# A nanobody against a RibD C-terminal domain protein

The surface this nanobody covers is made mostly of loops and helical turns, with acidic side chains lying beside aliphatic ones and a tryptophan. It belongs to the target, a RibD C-terminal domain protein from Bacteroidales. Every structure and outcome here is computed, so effects on binding are plausible guesses rather than measurements.

Target sequence: MATVQILAFITLDGYLAHRTTFPDLWGHPEKYGITRIREDALSRLDPEVSFISLTEWKRGHSGVYLAEATPETLPFTDSLLRFRMADELVLYILPCFQGEGSRLFEGSPDPSTWKLAGTRCFRGDVCRLHYRRVPGG

Starting nanobody: QVQLQESGGGLVQAGGSLRLSCKASGIIFSKYLMTWYRQAPGKERELVALINSRGKSATVDSVKGRFTISRDNVQNTVYLEMNNLKPEDTAVYYCNARVNLGRDQYWGQGTQVTVSS

Structure prediction before any mutation:
């Protein structure tokens, strides 16, 4: 079954990072492993994709579909989490407090367990956390 | 005007090989995710293989190791190389183009593949 992966950039105080924060990261995504994540995906997911269609596209093969969480796509990525369509989280933690903005899933998500699959530190005190959803209960 | 034109279908004995082609016009082909689907009589259309704009590909488990998808961005053509064909591979094969999953898509008219036992 193919993997739905959410990519998000989060400040220390839990907000989705503004594009004005850490311009080296946004200007040079290859230095932070971001370019590889984007290139490894079979497709980016458009926020208008139906979950019926996504379920069909996940069947019968392996590969990655990528959803990037931004303030503009947040309703879609929140829905992926709420309906258990998200299989992996790739979280870049930026070493700053932003004090305002949107959070990754602002409601109460259904309880679920995630396993840490990897961590990596990059220049500028940026850290990446990779989580996989634990199937079932 | 977008057009996808499949070719290369036909009748083949079990264990045989075919190469399907799909030539695209009216799109910037190098930007598109290209997909092969198939539909057997009385069954739902199913995904077979896909290849993205950067050449990363996937095939469904039922054809893995037997079918290979590739693309030629100079000729605006996507290919499906089908080896070790089985009667259950009998279907109309369709070419599909889209930029991202969930956006507008274009379909070819289909090409028949028939595998005799």
């Amino acid at each position: 079954m193919a993997t739905v992966q959410i990519l998000a950039f989060i400040t220390l105080d839990g907000y989705l990072a503004h594009r004005t924060t850490f311009p080296d990261l946004w200007g040079h995504p290859e230095k932070y492993g971001i370019t590889r994540i984007r290139e490894d995906a079979l497709s980016r997911l458009d926020p208008e994709v139906s979950f019926i269609s996504l379920t069909e596209w996940k069947r019968g093969h392996s590969g990655v579909y990528l959803a990037e969480a931004t303030p503009e796509t947040l309703p879609f990525t929140d829905s992926l989490l709420r309906f258990r369509m998200a299989d992996e989280l790739v979280l870049y933690i930026l070493p700053c407090f932003q004090g305002e903005g949107s959070r990754l899933f602002e409601g109460s998500p259904d309880p679920s367990t995630w396993k840490l699959a990897g961590t990596r530190c990059f220049r500028g005190d940026v850290c990446r956390l990779h989580y996989r959803r634990v199937p079932g209960g | 005007q977008v057009q996808l034109q499949e070719s290369g279908g036909g009748l083949v004995q079990a264990g045989g090989s075919l190469r399907l082609s799909c030539k695209a016009s009216g799109i910037i082909f190098s930007k598109y995710l290209m997909t092969w689907y198939r539909q057997a009589p009385g069954k739902e259309r199913e995904l077979v293989a896909l290849i993205n704009s950067r050449g990363k590909s996937a095939t469904v488990d039922s054809v893995k190791g037997r079918f290979t998808i590739s693309r030629d961005n100079v000729q605006n053509t996507v290919y499906l190389e089908m080896n070790n064909l089985k009667p259950e591979d009998t279907a109309v094969y369709y070419c599909n183009a889209r930029v991202n999953l969930g956006r507008d898509q274009y379909w070819g008219q289909g090409t028949q593949v028939t595998v005799s036992s």

Numbering runs sequentially along each chain and follows no antibody scheme. Target residues are always marked as such; all others are the nanobody's.

At the start, CDR2 lies along target Glu39 to Leu42, and CDR3 along target Ser43 to Asp46. All three CDRs reach target Trp57, and the framework meets target Gly60. Each round alters the working design, meaning the best one so far, and is compared with it.

## CDR3 and the area around target Trp57

Problem 1. What do p.Arg98Ile and p.Leu101Ile, both in CDR3, do to the starting design?

Solution. They are predicted to improve binding, and both enter the working design. Like the leucine, Ile101 rests against target Leu45, Trp57 and Tyr65 and hydrogen-bonds to target Ser43 and Asp46. It gives up target Val49 but adds packing on target Ser43 and a backbone bond to target Arg44. Ile98 only grazes target Trp57, against which the arginine lay, and Tyr37 replaces Leu33 on that ring. A beta-branched residue at 101 may hold the backbone in a better shape for pairing, though the credit belongs to both substitutions together.

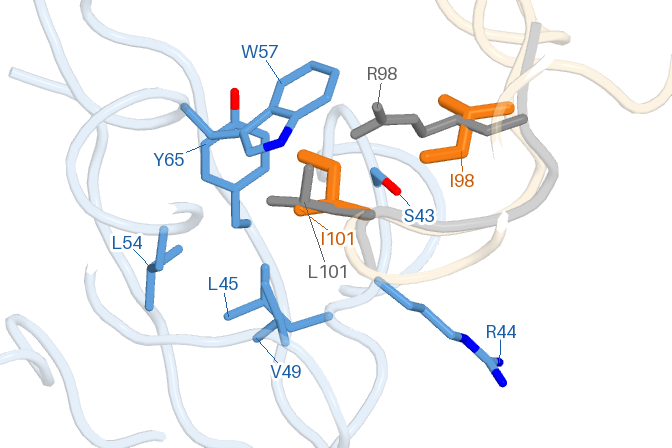
p.Leu101Ile and p.Arg98Ile near target Ser43, Arg44, Leu45, Trp57 and Tyr65, with old side chains gray, new ones orange and target residues blue. Throughout, dashed lines are the polar contacts of just the one model drawn; the text follows the consensus of the predictions, so the two can differ.

Problem 2. How does p.Thr59Ile in CDR2 fare with p.Asn96Met in CDR3?

Solution. The variant scores above the working design and replaces it. Asn96 hardly reached target Trp57, whereas Met96 packs against it, and Tyr37 leaves the ring. Flexible, nonpolar methionine is a plausible partner for an indole. Position 59 stays at the fringe of target Gly60 and His61, so contacts do not reveal its share.

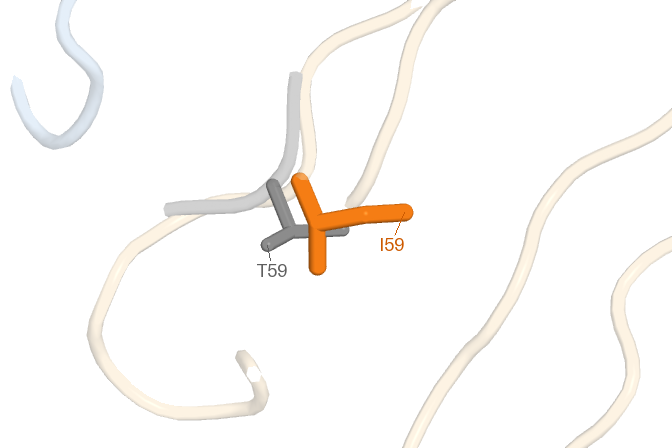
p.Thr59Ile, with no target residue close enough to be drawn.

Problem 3. What follows from p.Ser57Trp in CDR2 and p.Ile98Glu in CDR3?

Solution. The pair ranks far worse and is dropped. No reliable complex is predicted, so new contacts cannot be read. Ser57 only brushed target Leu42, but Ile98 lies against target Trp57 in the working design. A carboxylate may be unwelcome beside that ring, or the added tryptophan may be too bulky.

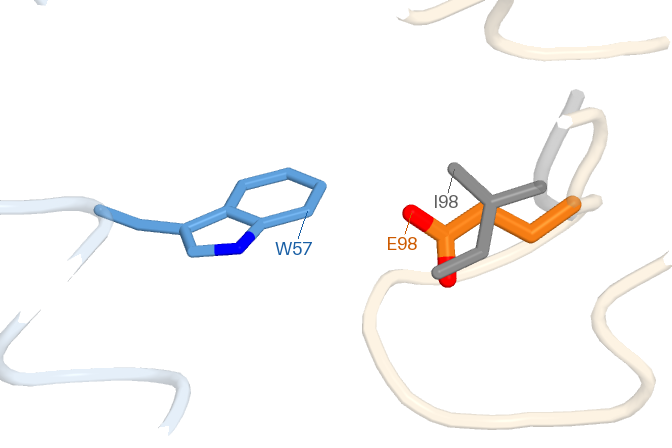
p.Ile98Glu beside target Trp57.

Problem 4. What happens when CDR3 takes p.Asn100Asp and p.Ile101Phe?

Solution. The variant is predicted to bind much worse. Phe101 keeps the isoleucine's packing partners but loses its hydrogen bonds to target Ser43, Arg44 and Asp46. Asp100 slips off target Arg44, despite their opposite charges. Thr35, Leu50 and Met96 all leave target Trp57, while Val60 gains target Gly60 and Arg103 forms a salt bridge with target Glu48. The larger ring may push the loop out of register.

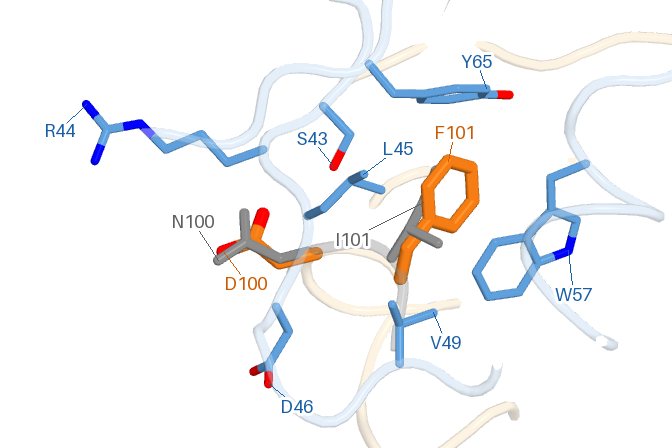
p.Ile101Phe and p.Asn100Asp near target Ser43 to Asp46, Trp57 and Tyr65.

## CDR2 and the loop from target Ala41 to Asp46

Problem 5. How does CDR2 respond to p.Leu50Lys and p.Arg54Trp?

Solution. This design scores far below the working design, and its placement on the target is uncertain. Leu50 lay against target Leu42 and Trp57, while Arg54 hydrogen-bonded to the backbone of target Arg38, Glu39 and Ala41. Lysine would put a charge between nonpolar groups, and tryptophan cannot reproduce arginine's spread of bonds. Either could contribute.

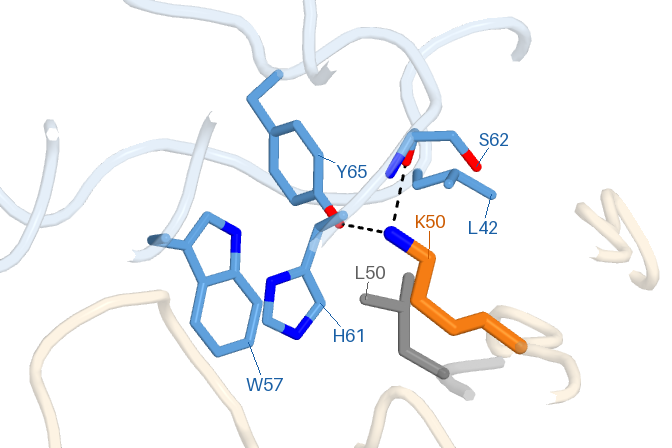
p.Leu50Lys among target Leu42, Trp57, His61 and Tyr65.

Problem 6. What comes of p.Ala58Tyr in CDR2 together with p.Ile101Phe?

Solution. They are predicted to impair binding severely, leaving no trustworthy pose. Ala58 fitted against target Leu42 and His61, where a tyrosine may lack room. Phenylalanine may also disturb the backbone pairing at 101, as suspected in round 4.

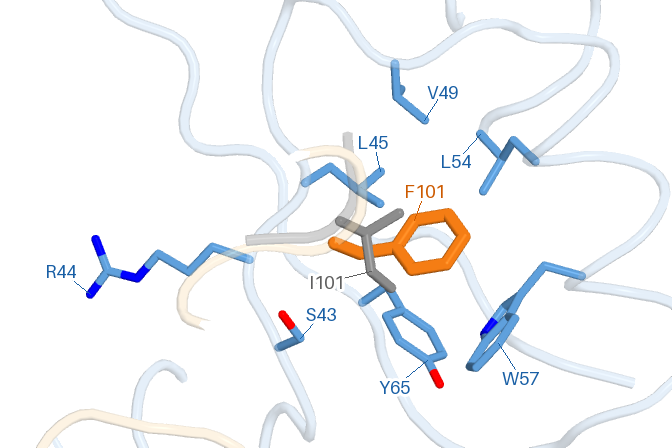
p.Ile101Phe near target Ser43, Leu45, Trp57 and Tyr65.

Problem 7. What if p.Ile98Arg and p.Ile101Leu restore the original residues at those positions?

Solution. The reversal underperforms in silico by a wide margin. Arg98 still lies on target Trp57, and Leu101 retains the isoleucine's hydrogen bonds, losing only its packing on target Ser43. Tyr37 gains a hydrogen bond to target Trp57 as Thr35 leaves it. The result supports the isoleucine pair, but such modest contact changes do not explain its size.

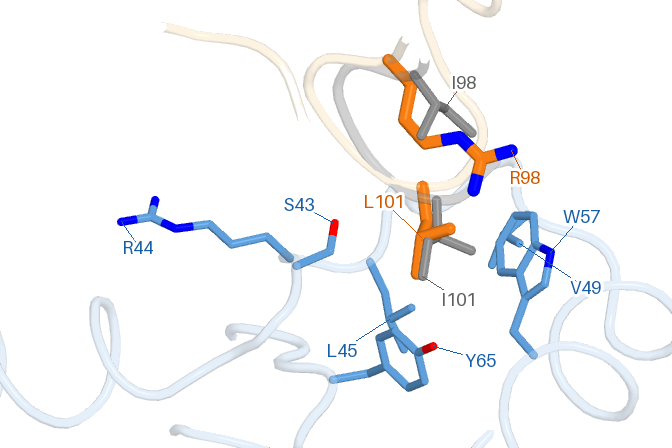
p.Ile101Leu and p.Ile98Arg near target Ser43, Leu45, Trp57 and Tyr65.

Problem 8. How do p.Met96Trp and p.Val99Pro affect CDR3?

Solution. The variant ranks much worse, with no dependable binding pose. Met96 packed against target Trp57, and a rigid indole may not fit the same space. Val99 scarcely met target Ser43, but proline removes a backbone NH and could bend the loop leading to Ile101.

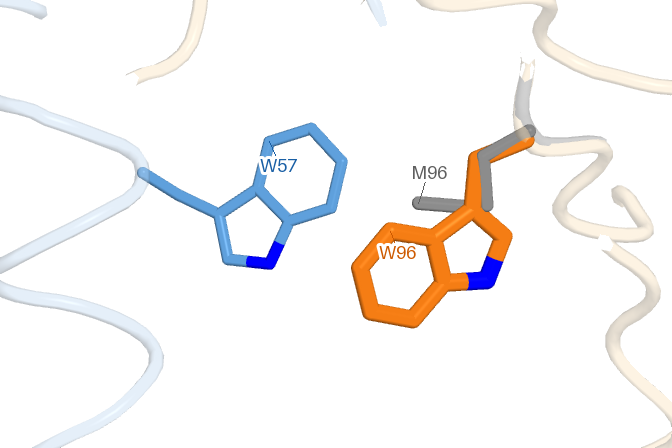
p.Met96Trp beside target Trp57, with the variant laid onto the earlier design's pose.

Problem 9. What is the effect of p.Thr35Ala in CDR1 with p.Ile101Phe?

Solution. The design is predicted to bind far worse. Ala35 loses the threonine's contact with target Trp57, and Asn100 comes away from target Arg44. Phe101 again keeps the packing but sheds the hydrogen bonds. It has now ranked poorly with three different partners, which casts suspicion on it without isolating it.

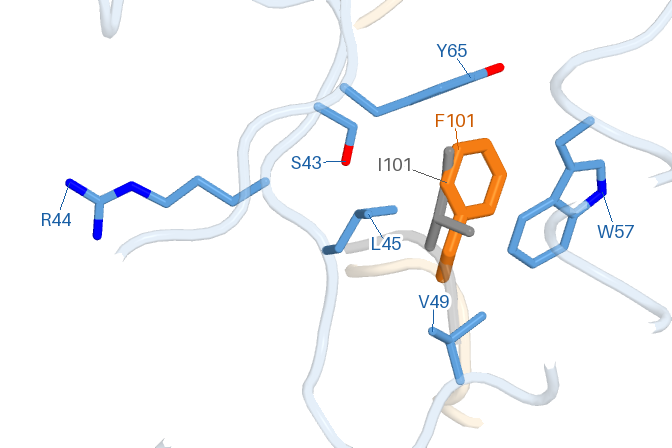
p.Ile101Phe beside target Ser43, Arg44, Leu45, Trp57 and Tyr65.

Problem 10. How does another return to original residues, p.Ile59Thr with p.Ile101Leu, compare?

Solution. It scores well below the working design, a large drop. Position 59 remains marginal to target Gly60 and His61. Leu101 keeps its nonpolar partners and the backbone bond to target Asp46, but loses its hold on target Ser43 and Arg44. Asn52 also loses its bond to the backbone of target Leu42. Leucine is common to this round and round 7, suggesting that side-chain shape matters at 101.

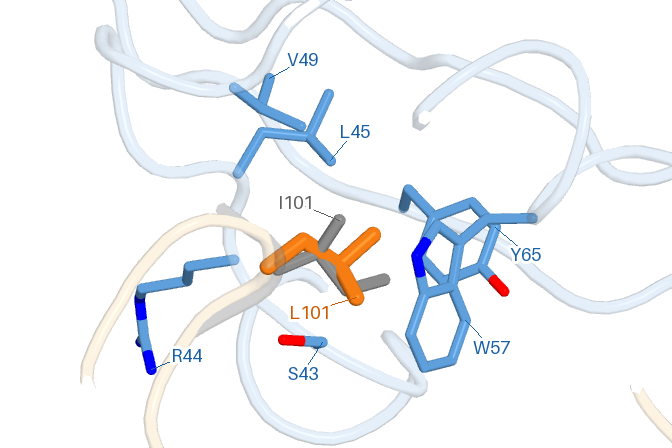
p.Ile101Leu near target Ser43, Arg44, Leu45, Trp57 and Tyr65.

## Target His61 and the CDR3 tip

Problem 11. What do p.Thr35Val in CDR1 and p.Ala58Thr in CDR2 bring?

Solution. The variant ranks about level, so the working design stays. The pose shifts, however, and Val35 has no stable contact where threonine met target Trp57. Thr58 keeps target Leu42 and trades target His61 for a hydrogen bond to target Ser62. Tyr37 and Leu47 engage target His61, while Leu50 leaves target Leu42 and Trp57, and Asp61 loses its backbone bond to target Gly60. Gains and losses seem to cancel.

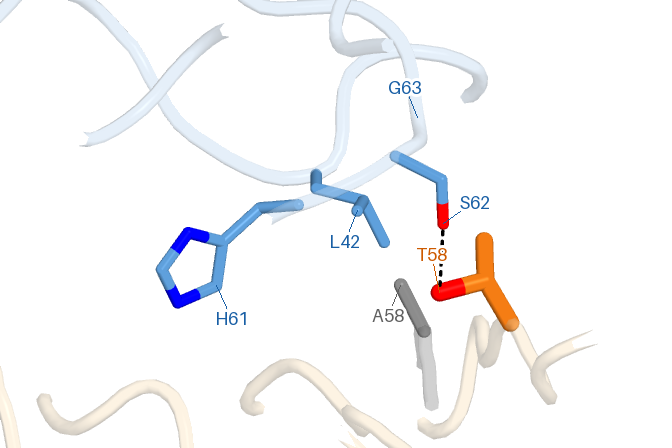
p.Ala58Thr among target Leu42, His61, Ser62 and Gly63.

Problem 12. What results from p.Ile101Ser and p.Gly102Trp at the tip of CDR3?

Solution. The pair is predicted to impair binding greatly. Ser101 touches only target Asp46, giving up the isoleucine's hydrogen bonds and nonpolar packing. Trp102, like the glycine, merely skims that aspartate. Asn100 leaves target Arg44, Leu50 moves from target Leu42 to His61, and Arg103 shifts its packing from target Asp46 to Glu48. Serine is probably too small and polar for this site, and bulk next door does not replace what is lost.

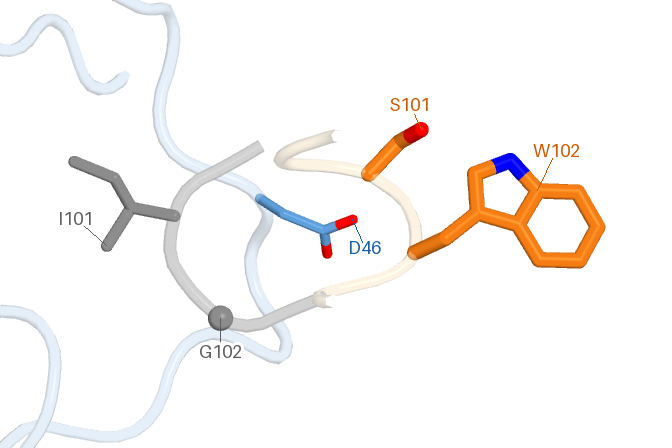
p.Ile101Ser and p.Gly102Trp near target Asp46, with the old binder laid onto the new pose.

Problem 13. How do two positive charges, p.Ile59Lys and p.Ile101Arg, fare?

Solution. They underperform heavily in silico, and no convincing complex emerges. Ile59 was peripheral, so the likelier cause is arginine in the nonpolar site formed by target Leu45, Trp57 and Tyr65, although the two effects cannot be separated.

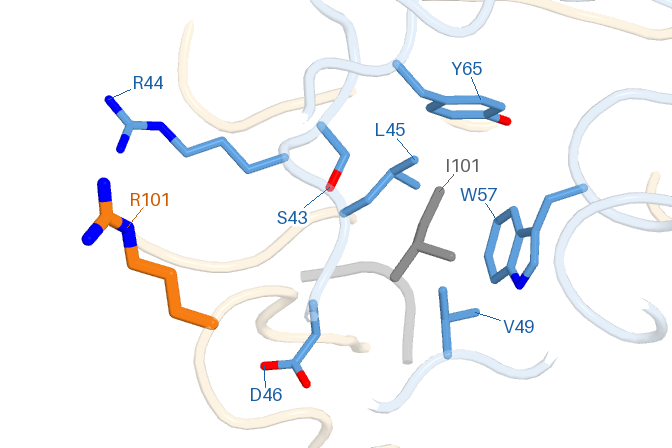
p.Ile101Arg near target Leu45, Asp46, Trp57 and Tyr65, with the variant laid onto the earlier design's pose.

## CDR2 and target Glu39 to Leu42

Problem 14. What happens when p.Lys56Asn accompanies p.Ala58Thr in CDR2?

Solution. The design ranks far worse. Asn56 exchanges the lysine's salt bridge with target Asp40 for a bond to the backbone of target Glu39, and Thr58 hardly reaches target Leu42. Tyr37 and Leu47 engage target His61, but Thr35 and Leu50 leave target Trp57, and Asp61 loses target Gly60. Since Thr58 is tolerated in round 11, the missing salt bridge is the stronger suspect.

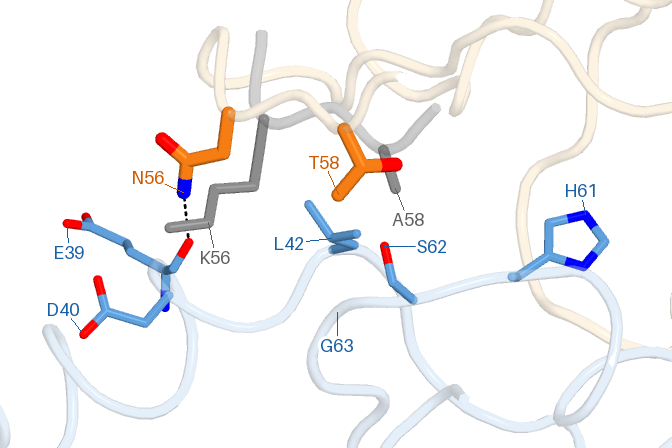
p.Lys56Asn and p.Ala58Thr near target Glu39, Asp40, Leu42 and His61.

Problem 15. What do p.Ser57Phe in CDR2 and p.Asp104Arg in CDR3 do?

Solution. The variant outperforms the working design in silico and takes its place. Contacts do not explain this: Phe57 only brushes target Leu42, as serine did, position 104 has no lasting partner before or after, and Leu50 loses target Trp57. The extra positive charge may suit this acidic surface from a distance. An aromatic ring evidently can fit at 57, which points more toward Glu98 in round 3.

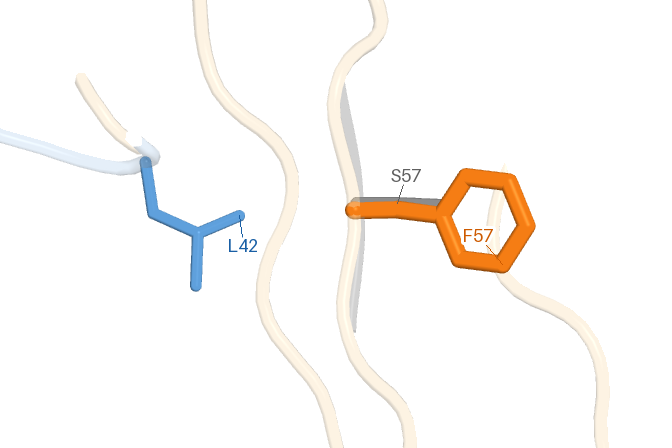
p.Ser57Phe beside target Leu42.

Problem 16. How do p.Arg54Phe in CDR2 and p.Asn100Tyr in CDR3 compare?

Solution. The pair scores about the same and is not carried forward. Phe54 still lies on target Glu39 but lacks the arginine's bonds to the target backbone, while Tyr100 packs on target Arg44 as asparagine did. Asn52 moves a backbone-directed bond from target Leu42 to Glu39, Lys56 leaves target Leu42, and Leu33 leaves target Trp57. The arginine's bonds appear dispensable in this pairing, making Lys50 the likelier problem in round 5.

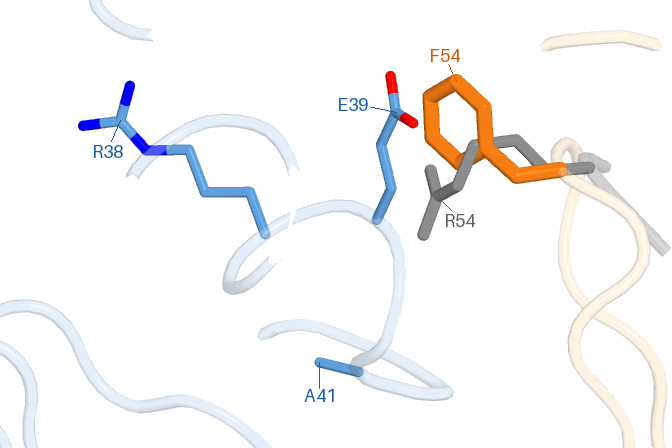
p.Arg54Phe near target Arg38, Glu39 and Ala41.

## What this target wants

The best design is that of round 15. It carries p.Ser57Phe, p.Thr59Ile, p.Asn96Met, p.Arg98Ile, p.Leu101Ile and p.Asp104Arg, ranks far better than the start, and has a confidently predicted interface.

Final nanobody: QVQLQESGGGLVQAGGSLRLSCKASGIIFSKYLMTWYRQAPGKERELVALINSRGKFAIVDSVKGRFTISRDNVQNTVYLEMNNLKPEDTAVYYCMAIVNIGRRQYWGQGTQVTVSS

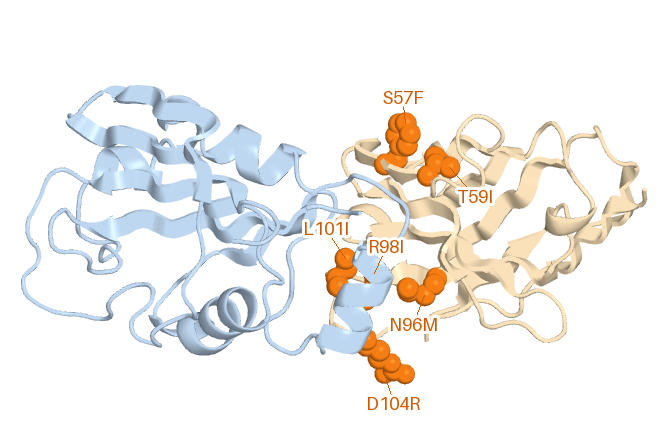
The whole final complex, with the target pale blue, the binder pale orange and side chains that differ from the start as orange spheres.

The predictions favor isoleucine at 101, packed against target Leu45, Trp57 and Tyr65 with its backbone bonded along target Ser43, Arg44 and Asp46. They also favor mostly nonpolar, medium-sized side chains around target Trp57: Met96 and Ile98, joined by Leu33, Thr35 and Leu47.

Target Leu42 is best served by nonpolar Leu50 and a small residue at 58, with Asn52 bonding to the nearby backbone and Asp61 pairing with the backbone of target Gly60. At the acidic rim, the favored designs keep Lys56 against target Asp40 and Arg103 against target Asp46. Positions 54 and 100 appear more permissive, while Phe57, Ile59 and Arg104 are retained without a clear contact to explain them.

The predictions argue against leucine, phenylalanine, serine or arginine at 101, charges at 50 or 98, large rings at 58 or 96, proline at 99, and loss of the lysine at 56. Each was tried alongside another substitution, so each warning is an inference.